Reading a minibinder interface on a hemerythrin domain

Target, a hemerythrin domain-containing protein from Chitinophagaceae: MKRDEAIAPLSREHHSTLILAQLLKLHAPVYNGLPASVADKITYAREQFNSTIQHHFQQEENMLELTKGINTEMDTLAGEIKNEHRQLTALFNSLDTAADPEKTMDTLANMLQDHIRKEERVLFPLLQQHCTEDQLQQVHKLLH

Starting binder, 80 residues: GRSRIFRRRFRIIYQILQSLLNSEDGTDSNVEYFNDLLEFWEDFEDFYPEDESDGESLEELREQIREYFEAIREQLRRRR

Predicted structure:
């Protein structure tokens, strides 16, 4: 499905976030150009969260407020997305103090990957299908 | 510039997909996620960089990505 220009900035950020998810998986191989040690992976993940992902979550939640009330299905999904943002944020914040950091990294990786897929496969198509042109224009202004 | 950033990201994604395809599972749900993300990337012209003077055209980059994408799809078909 072609991504509407209004939402496209969020999809672009998903590419780097999905790379992070693969890096954090249990038994991930060494990837040229990415950190290899557990400590360097944690540092990289925290940097990605602080520089990009935290703001990305906020922008998505601002978008979900702008498009609130279109229908019950979308409002229920919006609640799920917001809850997942809180869970993911807690996992990112726990990496430095985790008793088993590799397990925590793997949990974060899988949840992040599933979250992105839900947004790309379910949320974004529903927004494109049900938002009016005026609503998409407001989303465009928010994200651009 | 930006075309170097895209080429670097593409090479990283390709390494990830090759690793997943070469695993004992062969058809991992993670490979399907990355194939889907690559398709979304091809649909977004905003991924392509502003004009840069680093010598590789935007069309060559698109073609290289398309070729890798088709190679991965063929590998998935053969494992069925």

The target site runs along helices bearing Arg12, His15, Leu18, Ile19, Gln22, Gln113, Arg117, Glu120 and Arg121, bordered by loops at Met1 to Arg3 and around Tyr31. The binder meets it with two helices. Every structure and outcome here is computed, not measured.

Problem: What happens with valine in place of Phe34 and aspartate in place of Phe47, both on the binder's second helix?

Solution: The modelled interface improves, and both edits are kept. Val34 gives up Phe34's contact with target Gln22. Phe47 lay against target Arg12 and His15, whereas Asp47 forms a salt bridge with Arg12. That charge pairing may help, but neither edit is tested alone.

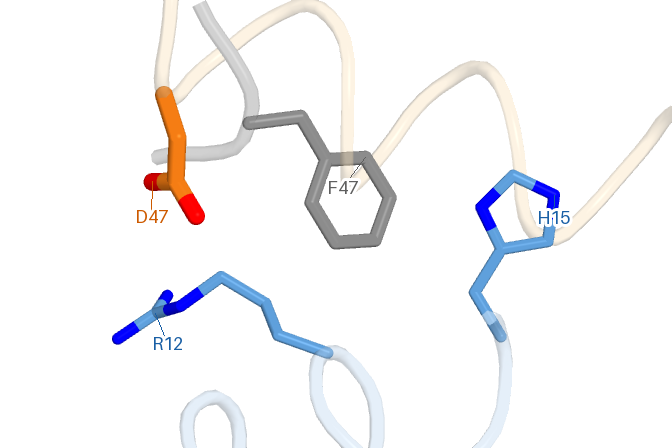
Aspartate in place of Phe47 near target Arg12 and His15, with the old side chain gray, the new one orange and target residues blue. Throughout, dashed lines are the polar contacts of just the one model drawn; the text follows the consensus of the predictions, so the two can differ.

Problem: How does the binder fare with isoleucine in place of Arg9, glutamate in place of Asn35 and lysine in place of Asp47?

Solution: It ranks far worse, with no reliable placement on the target. Arg9 touched target Ile19, and Asn35 had no lasting partner. Lys47 would bring a positive charge to target Arg12, a plausible but unproven cause.

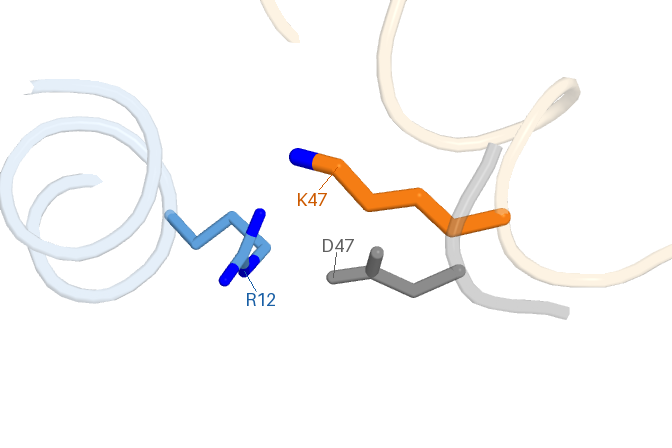
Lysine in place of Asp47, with target Arg12.

Problem: What about tryptophan in place of Glu32, arginine in place of Tyr33 and isoleucine in place of Phe40?

Solution: The set is predicted to be very harmful, leaving the binder's position uncertain. Glu32 paired with target Arg117, while both rings made broad contacts that included target Leu18. Trading an acid away and adding a base may suit this arginine-rich surface poorly.

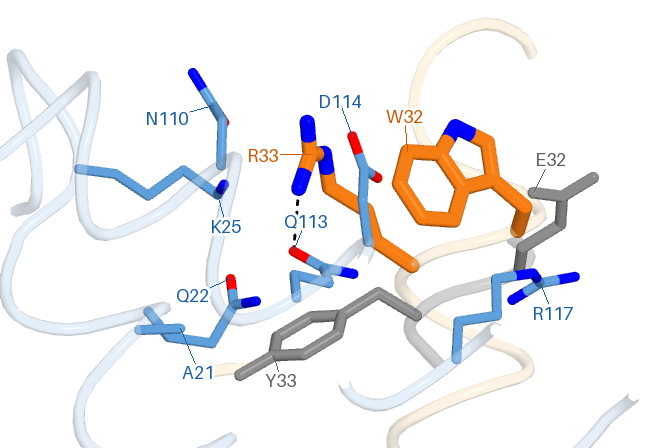
Tryptophan in place of Glu32 and arginine in place of Tyr33, near target Gln22, Gln113 and Arg117.

Problem: What follows from phenylalanine in place of Ile12, valine in place of Leu37 and histidine in place of Asp47?

Solution: The design ranks far worse and finds no dependable pose. Ile12 sat against target Ile19 and Leu34, where a ring might crowd. Leu37 only grazed the target, and Asp47 supplied the bridge to target Arg12. The blame cannot be apportioned.

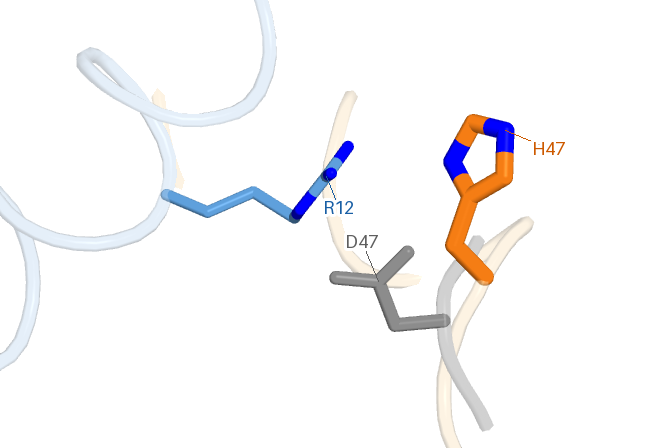
Histidine in place of Asp47 near target Arg12, with the variant laid onto the earlier design's pose.

Problem: On the binder's first helix, what does valine in place of Ile16 do?

Solution: It is predicted to impair binding. Ile16 reaches target Ile19, Gln22 and Tyr31, but valine, one carbon smaller, misses Ile19. That hydrophobic contact seems to matter.

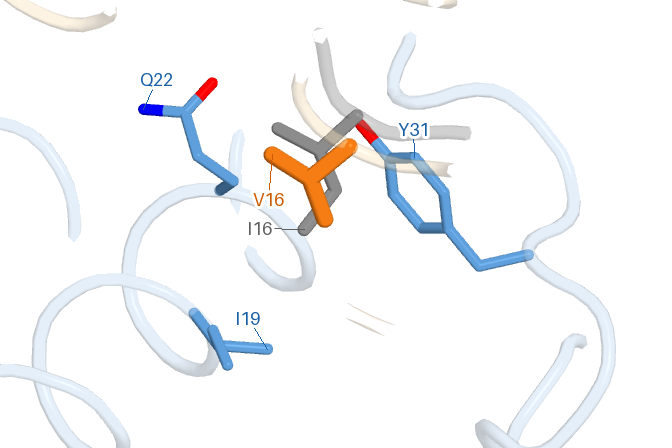
Valine in place of Ile16, with target Ile19, Gln22 and Tyr31.

Problem: And phenylalanine in place of Leu20, on the same helix?

Solution: The edit is predicted to be harmless, but brings no gain and is not kept. The ring rests more fully against target Gln22 than leucine did, so extra contact alone is apparently not enough.

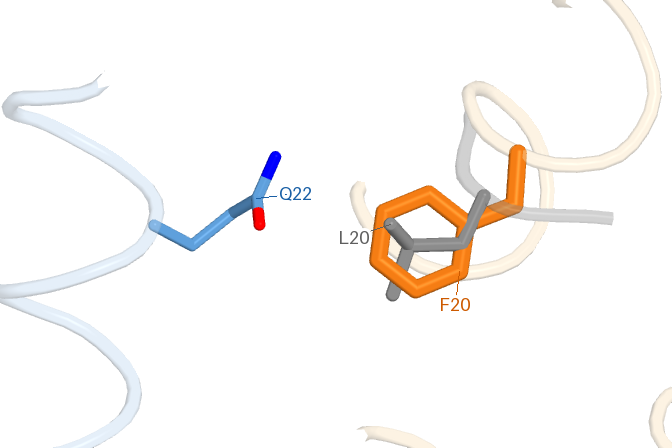
Phenylalanine in place of Leu20, with target Gln22.

Problem: What comes of aspartate in place of Ser29, glutamate in place of Asp36 and glutamine in place of Asp47?

Solution: The modelled interface deteriorates. Neither residue at binder position 29 holds a contact, and Glu36 preserves the bridges to target Arg117 and Arg121. Neutral Gln47 still touches target Arg12 but loses the salt bridge, which may contribute.

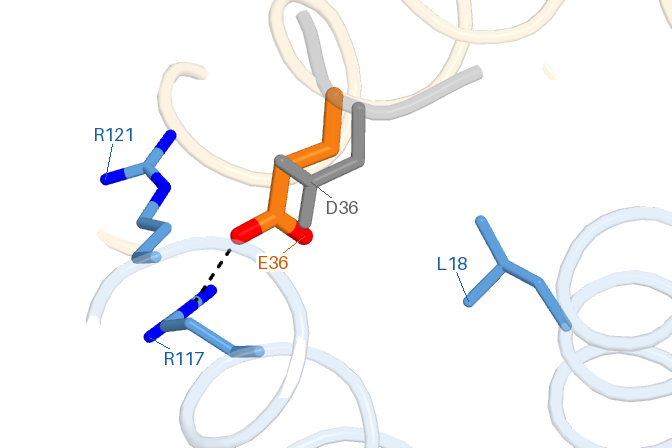
Glutamate in place of Asp36, with target Leu18, Arg117 and Arg121.

Problem: What is the effect of alanine in place of Glu39?

Solution: The ranking hardly moves, and Glu39 stays. Alanine loses the salt bridge to target Arg121 and only brushes target Met1. The bridge looks dispensable, perhaps because binder Asp36 also pairs with that arginine.

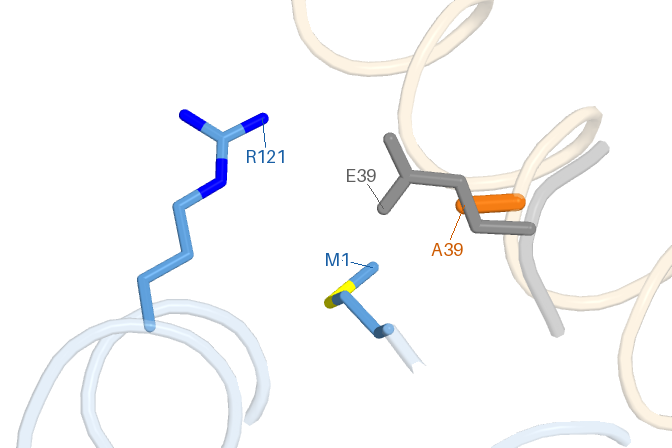
Alanine in place of Glu39, with target Met1 and Arg121.

Problem: How does valine in place of Phe40 turn out?

Solution: It is predicted to improve binding and joins the best design so far. Valine keeps the ring's contacts with target His15, Leu18 and Glu120 while dropping Met1 and Ile116. Binder Glu32 gains a bridge to target Arg121, and binder Asp43 reaches target Arg3. A smaller side chain may let the helix settle better.

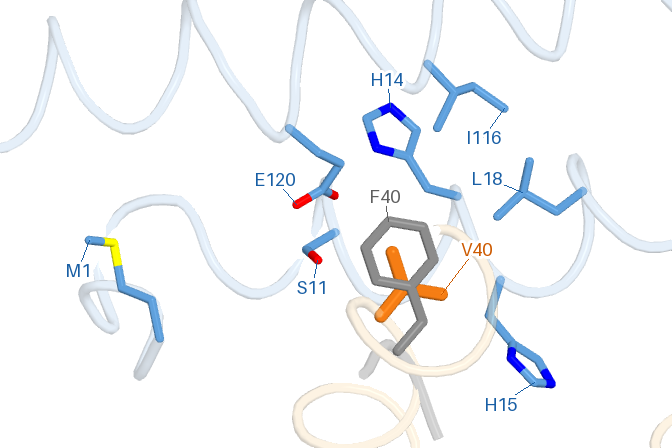
Valine in place of Phe40, among target residues including His15, Leu18 and Glu120.

Problem: What happens with phenylalanine in place of Arg8, valine in place of Arg9 and asparagine in place of Asp43?

Solution: Together they are predicted to be neutral, and none is retained. Arg8's hydrogen bond to the backbone of target Gly33 and Arg9's contact with target His15 dwindle to light touches. Asn43 keeps the hydrogen bond to target Ser11, which needs no charge.

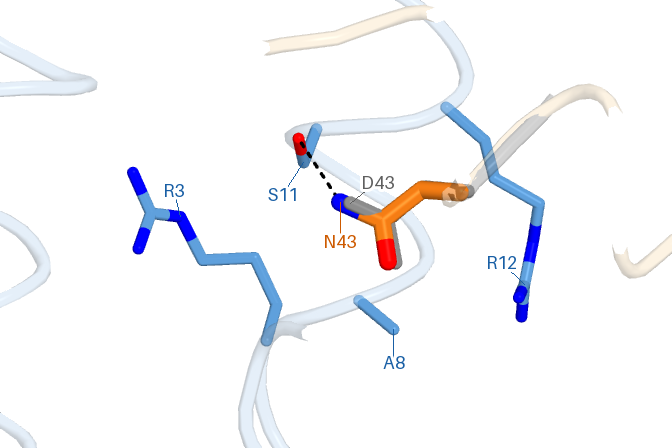
Asparagine in place of Asp43, near target Arg3, Ser11 and Arg12.

Problem: How does the binder respond to leucine in place of Tyr33 and serine in place of Trp41?

Solution: It ranks far worse. Tyr33 hydrogen-bonded to the backbone of target Leu18 and touched Leu18, Gln22 and Gln113, of which leucine keeps only Gln22. Little Ser41 scarcely reaches target His15, which tryptophan covered. This step alone cannot separate the two losses.

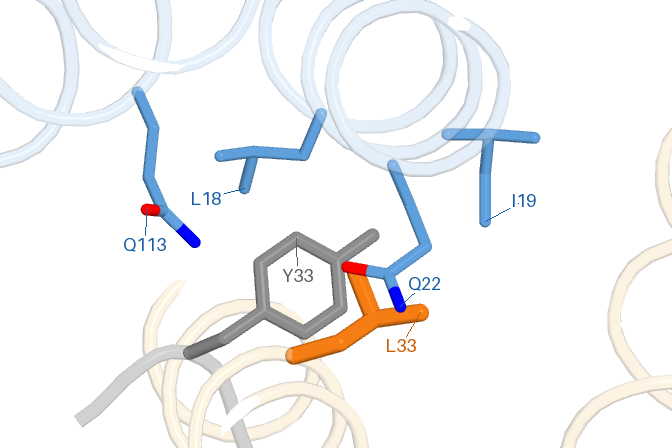
Leucine in place of Tyr33, with target Leu18, Ile19, Gln22 and Gln113.

Problem: What about tyrosine in place of Ile16 and tyrosine in place of Glu42?

Solution: The pair is predicted to impair binding severely, and no trustworthy arrangement emerges. Glu42 merely skimmed target Met1, while Ile16 fitted among target Ile19, Gln22 and Tyr31. Crowding there is a reasonable suspicion, though it is not isolated.

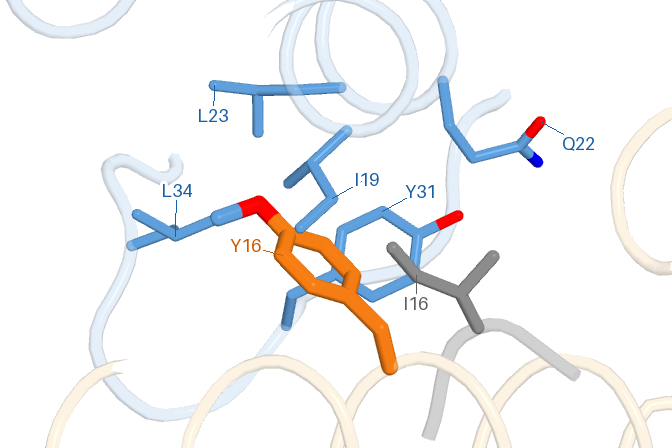
Tyrosine in place of Ile16, near target Ile19, Gln22 and Tyr31.

Problem: What does tyrosine in place of Leu37 bring?

Solution: The design ranks worse. Tyrosine keeps leucine's contact with target Leu18 and adds a hydrogen bond to target His15, while binder Asp43 loses its packing against target Ser11. The new bond may not repay the cost of taking a hydroxyl out of water.

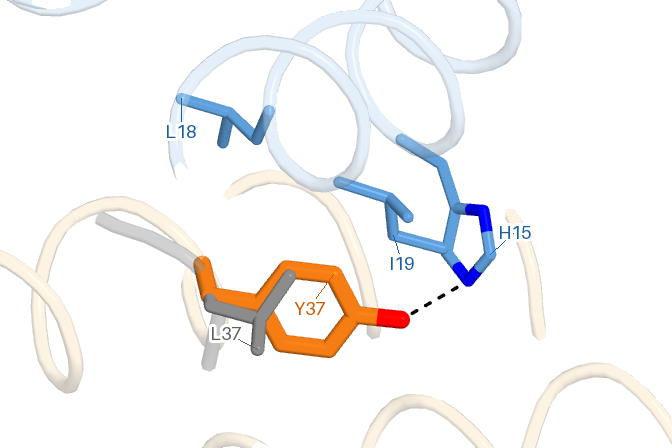
Tyrosine in place of Leu37, with target His15, Leu18 and Ile19.

Problem: With Val40 now next door, what does alanine in place of Glu39 do?

Solution: It is again predicted to be harmless, without earning a place. The bridge to target Arg121 goes, and a backbone hydrogen bond to target Met1 appears. This acid still seems optional.

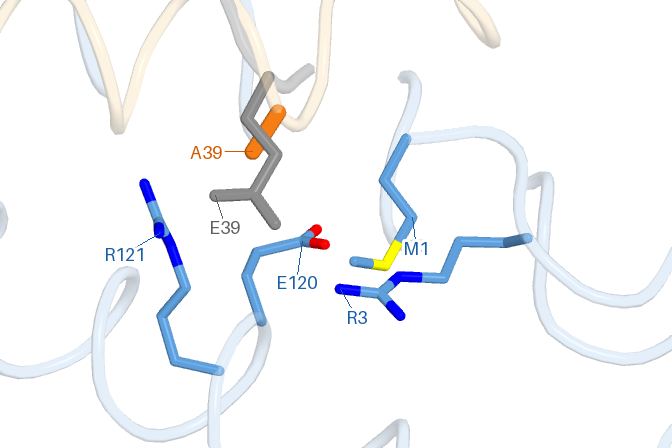
Alanine in place of Glu39, near target Met1, Arg3 and Arg121.

Problem: What happens with leucine in place of Tyr33 on its own?

Solution: The edit is predicted to be helpful and is carried forward. Leucine retains only the contact with target Gln113, while binder Val40 gains target His14 and binder Asp43 gains target Arg12. The contacts do not clearly explain the improvement. The result does suggest that the earlier setback with Leu33 came from its pairing with serine in place of Trp41.

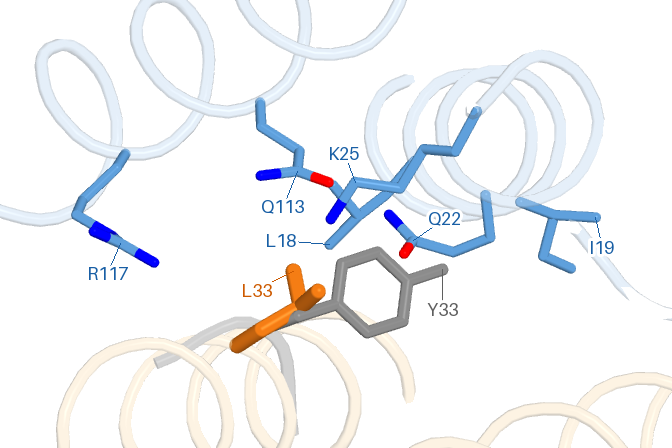
Leucine in place of Tyr33, near target Leu18, Gln22 and Gln113.

Problem: How does glutamate in place of Asp46 fare?

Solution: It ranks about the same, so Asp46 remains. The longer acid loses the salt bridge to target Lys2 and finds no stable partner, suggesting that this bridge contributes little.

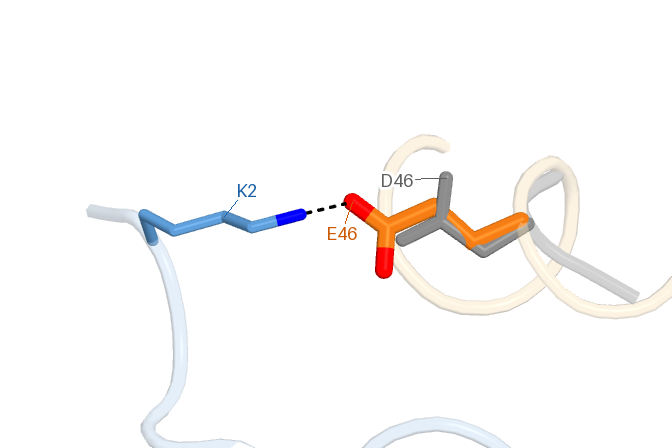
Glutamate in place of Asp46, with target Lys2.

Problem: What results from aspartate in place of Ser29, phenylalanine in place of Leu37 and histidine in place of Asp47?

Solution: The modelled interface improves, and all three enter the best design so far. Phe37 extends leucine's contact with target Leu18 to Ile19 and Gln22. His47 gives up the salt bridge but lies against target Ala8 and Arg12, while Asp29 loses serine's faint touch on target Arg117. A ring filling the hydrophobic patch is an appealing explanation, but the credit belongs to the set.

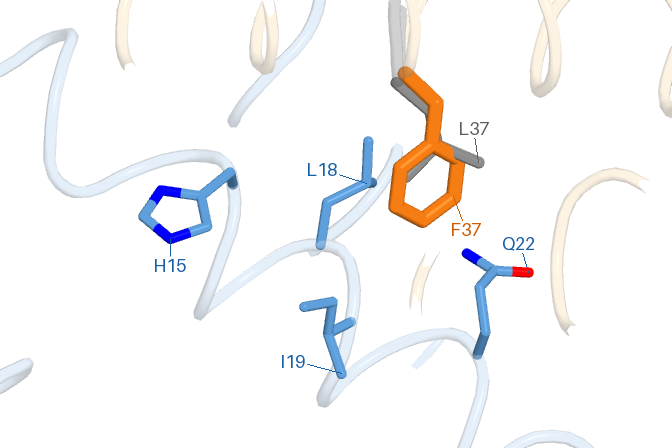
Phenylalanine in place of Leu37, with target His15, Leu18, Ile19 and Gln22.

Problem: What is the effect of tyrosine in place of Phe37?

Solution: The modelled interface deteriorates sharply, and Phe37 stays. Tyrosine hydrogen-bonds to the backbone of target Leu18 but loses target Ile19, and binder His47 slips off target Ala8. Only a hydroxyl is added, so this spot appears to prefer a nonpolar side chain.

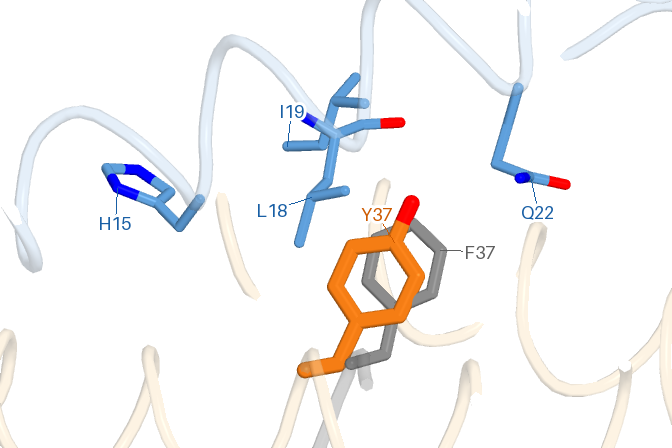
Tyrosine in place of Phe37, with target His15, Leu18, Ile19 and Gln22.

The overall best design carries Asp29, Leu33, Val34, Phe37, Val40 and His47. It ranks far better than the start, and its interface is predicted with confidence.

Final binder: GRSRIFRRRFRIIYQILQSLLNSEDGTDDNVELVNDFLEVWEDFEDHYPEDESDGESLEELREQIREYFEAIREQLRRRR

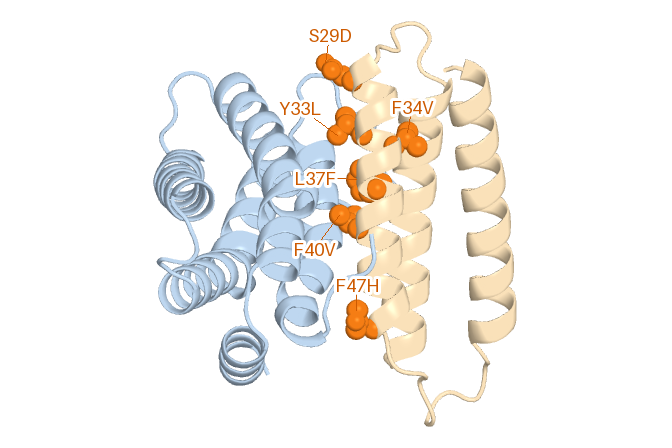
The final complex, with the target pale blue, the binder pale orange and side chains that differ from the start as orange spheres.

The predictions favor a hydrophobic center over target Leu18 and Ile19, supplied by binder Ile12, Ile13, Ile16 and Phe37. They prefer isoleucine to valine at binder position 16, and the smaller leucine and valine to the original rings at 33 and 40. Binder Trp41 seems worth keeping, although its contact with target His15 is gone in the final model.

Around that center, the favored design sets binder Asp36 and Glu32 against the target's Arg117 and Arg121 patch, Gln15 against the target's Tyr31 loop, and aspartate or histidine at position 47 against target Arg12. The salt bridges from binder positions 39 and 46 appear optional. The predictions argue against tyrosine at 37 and, less certainly because the edits came in groups, against rings at 12 or 16 and positive charges facing the target's arginines.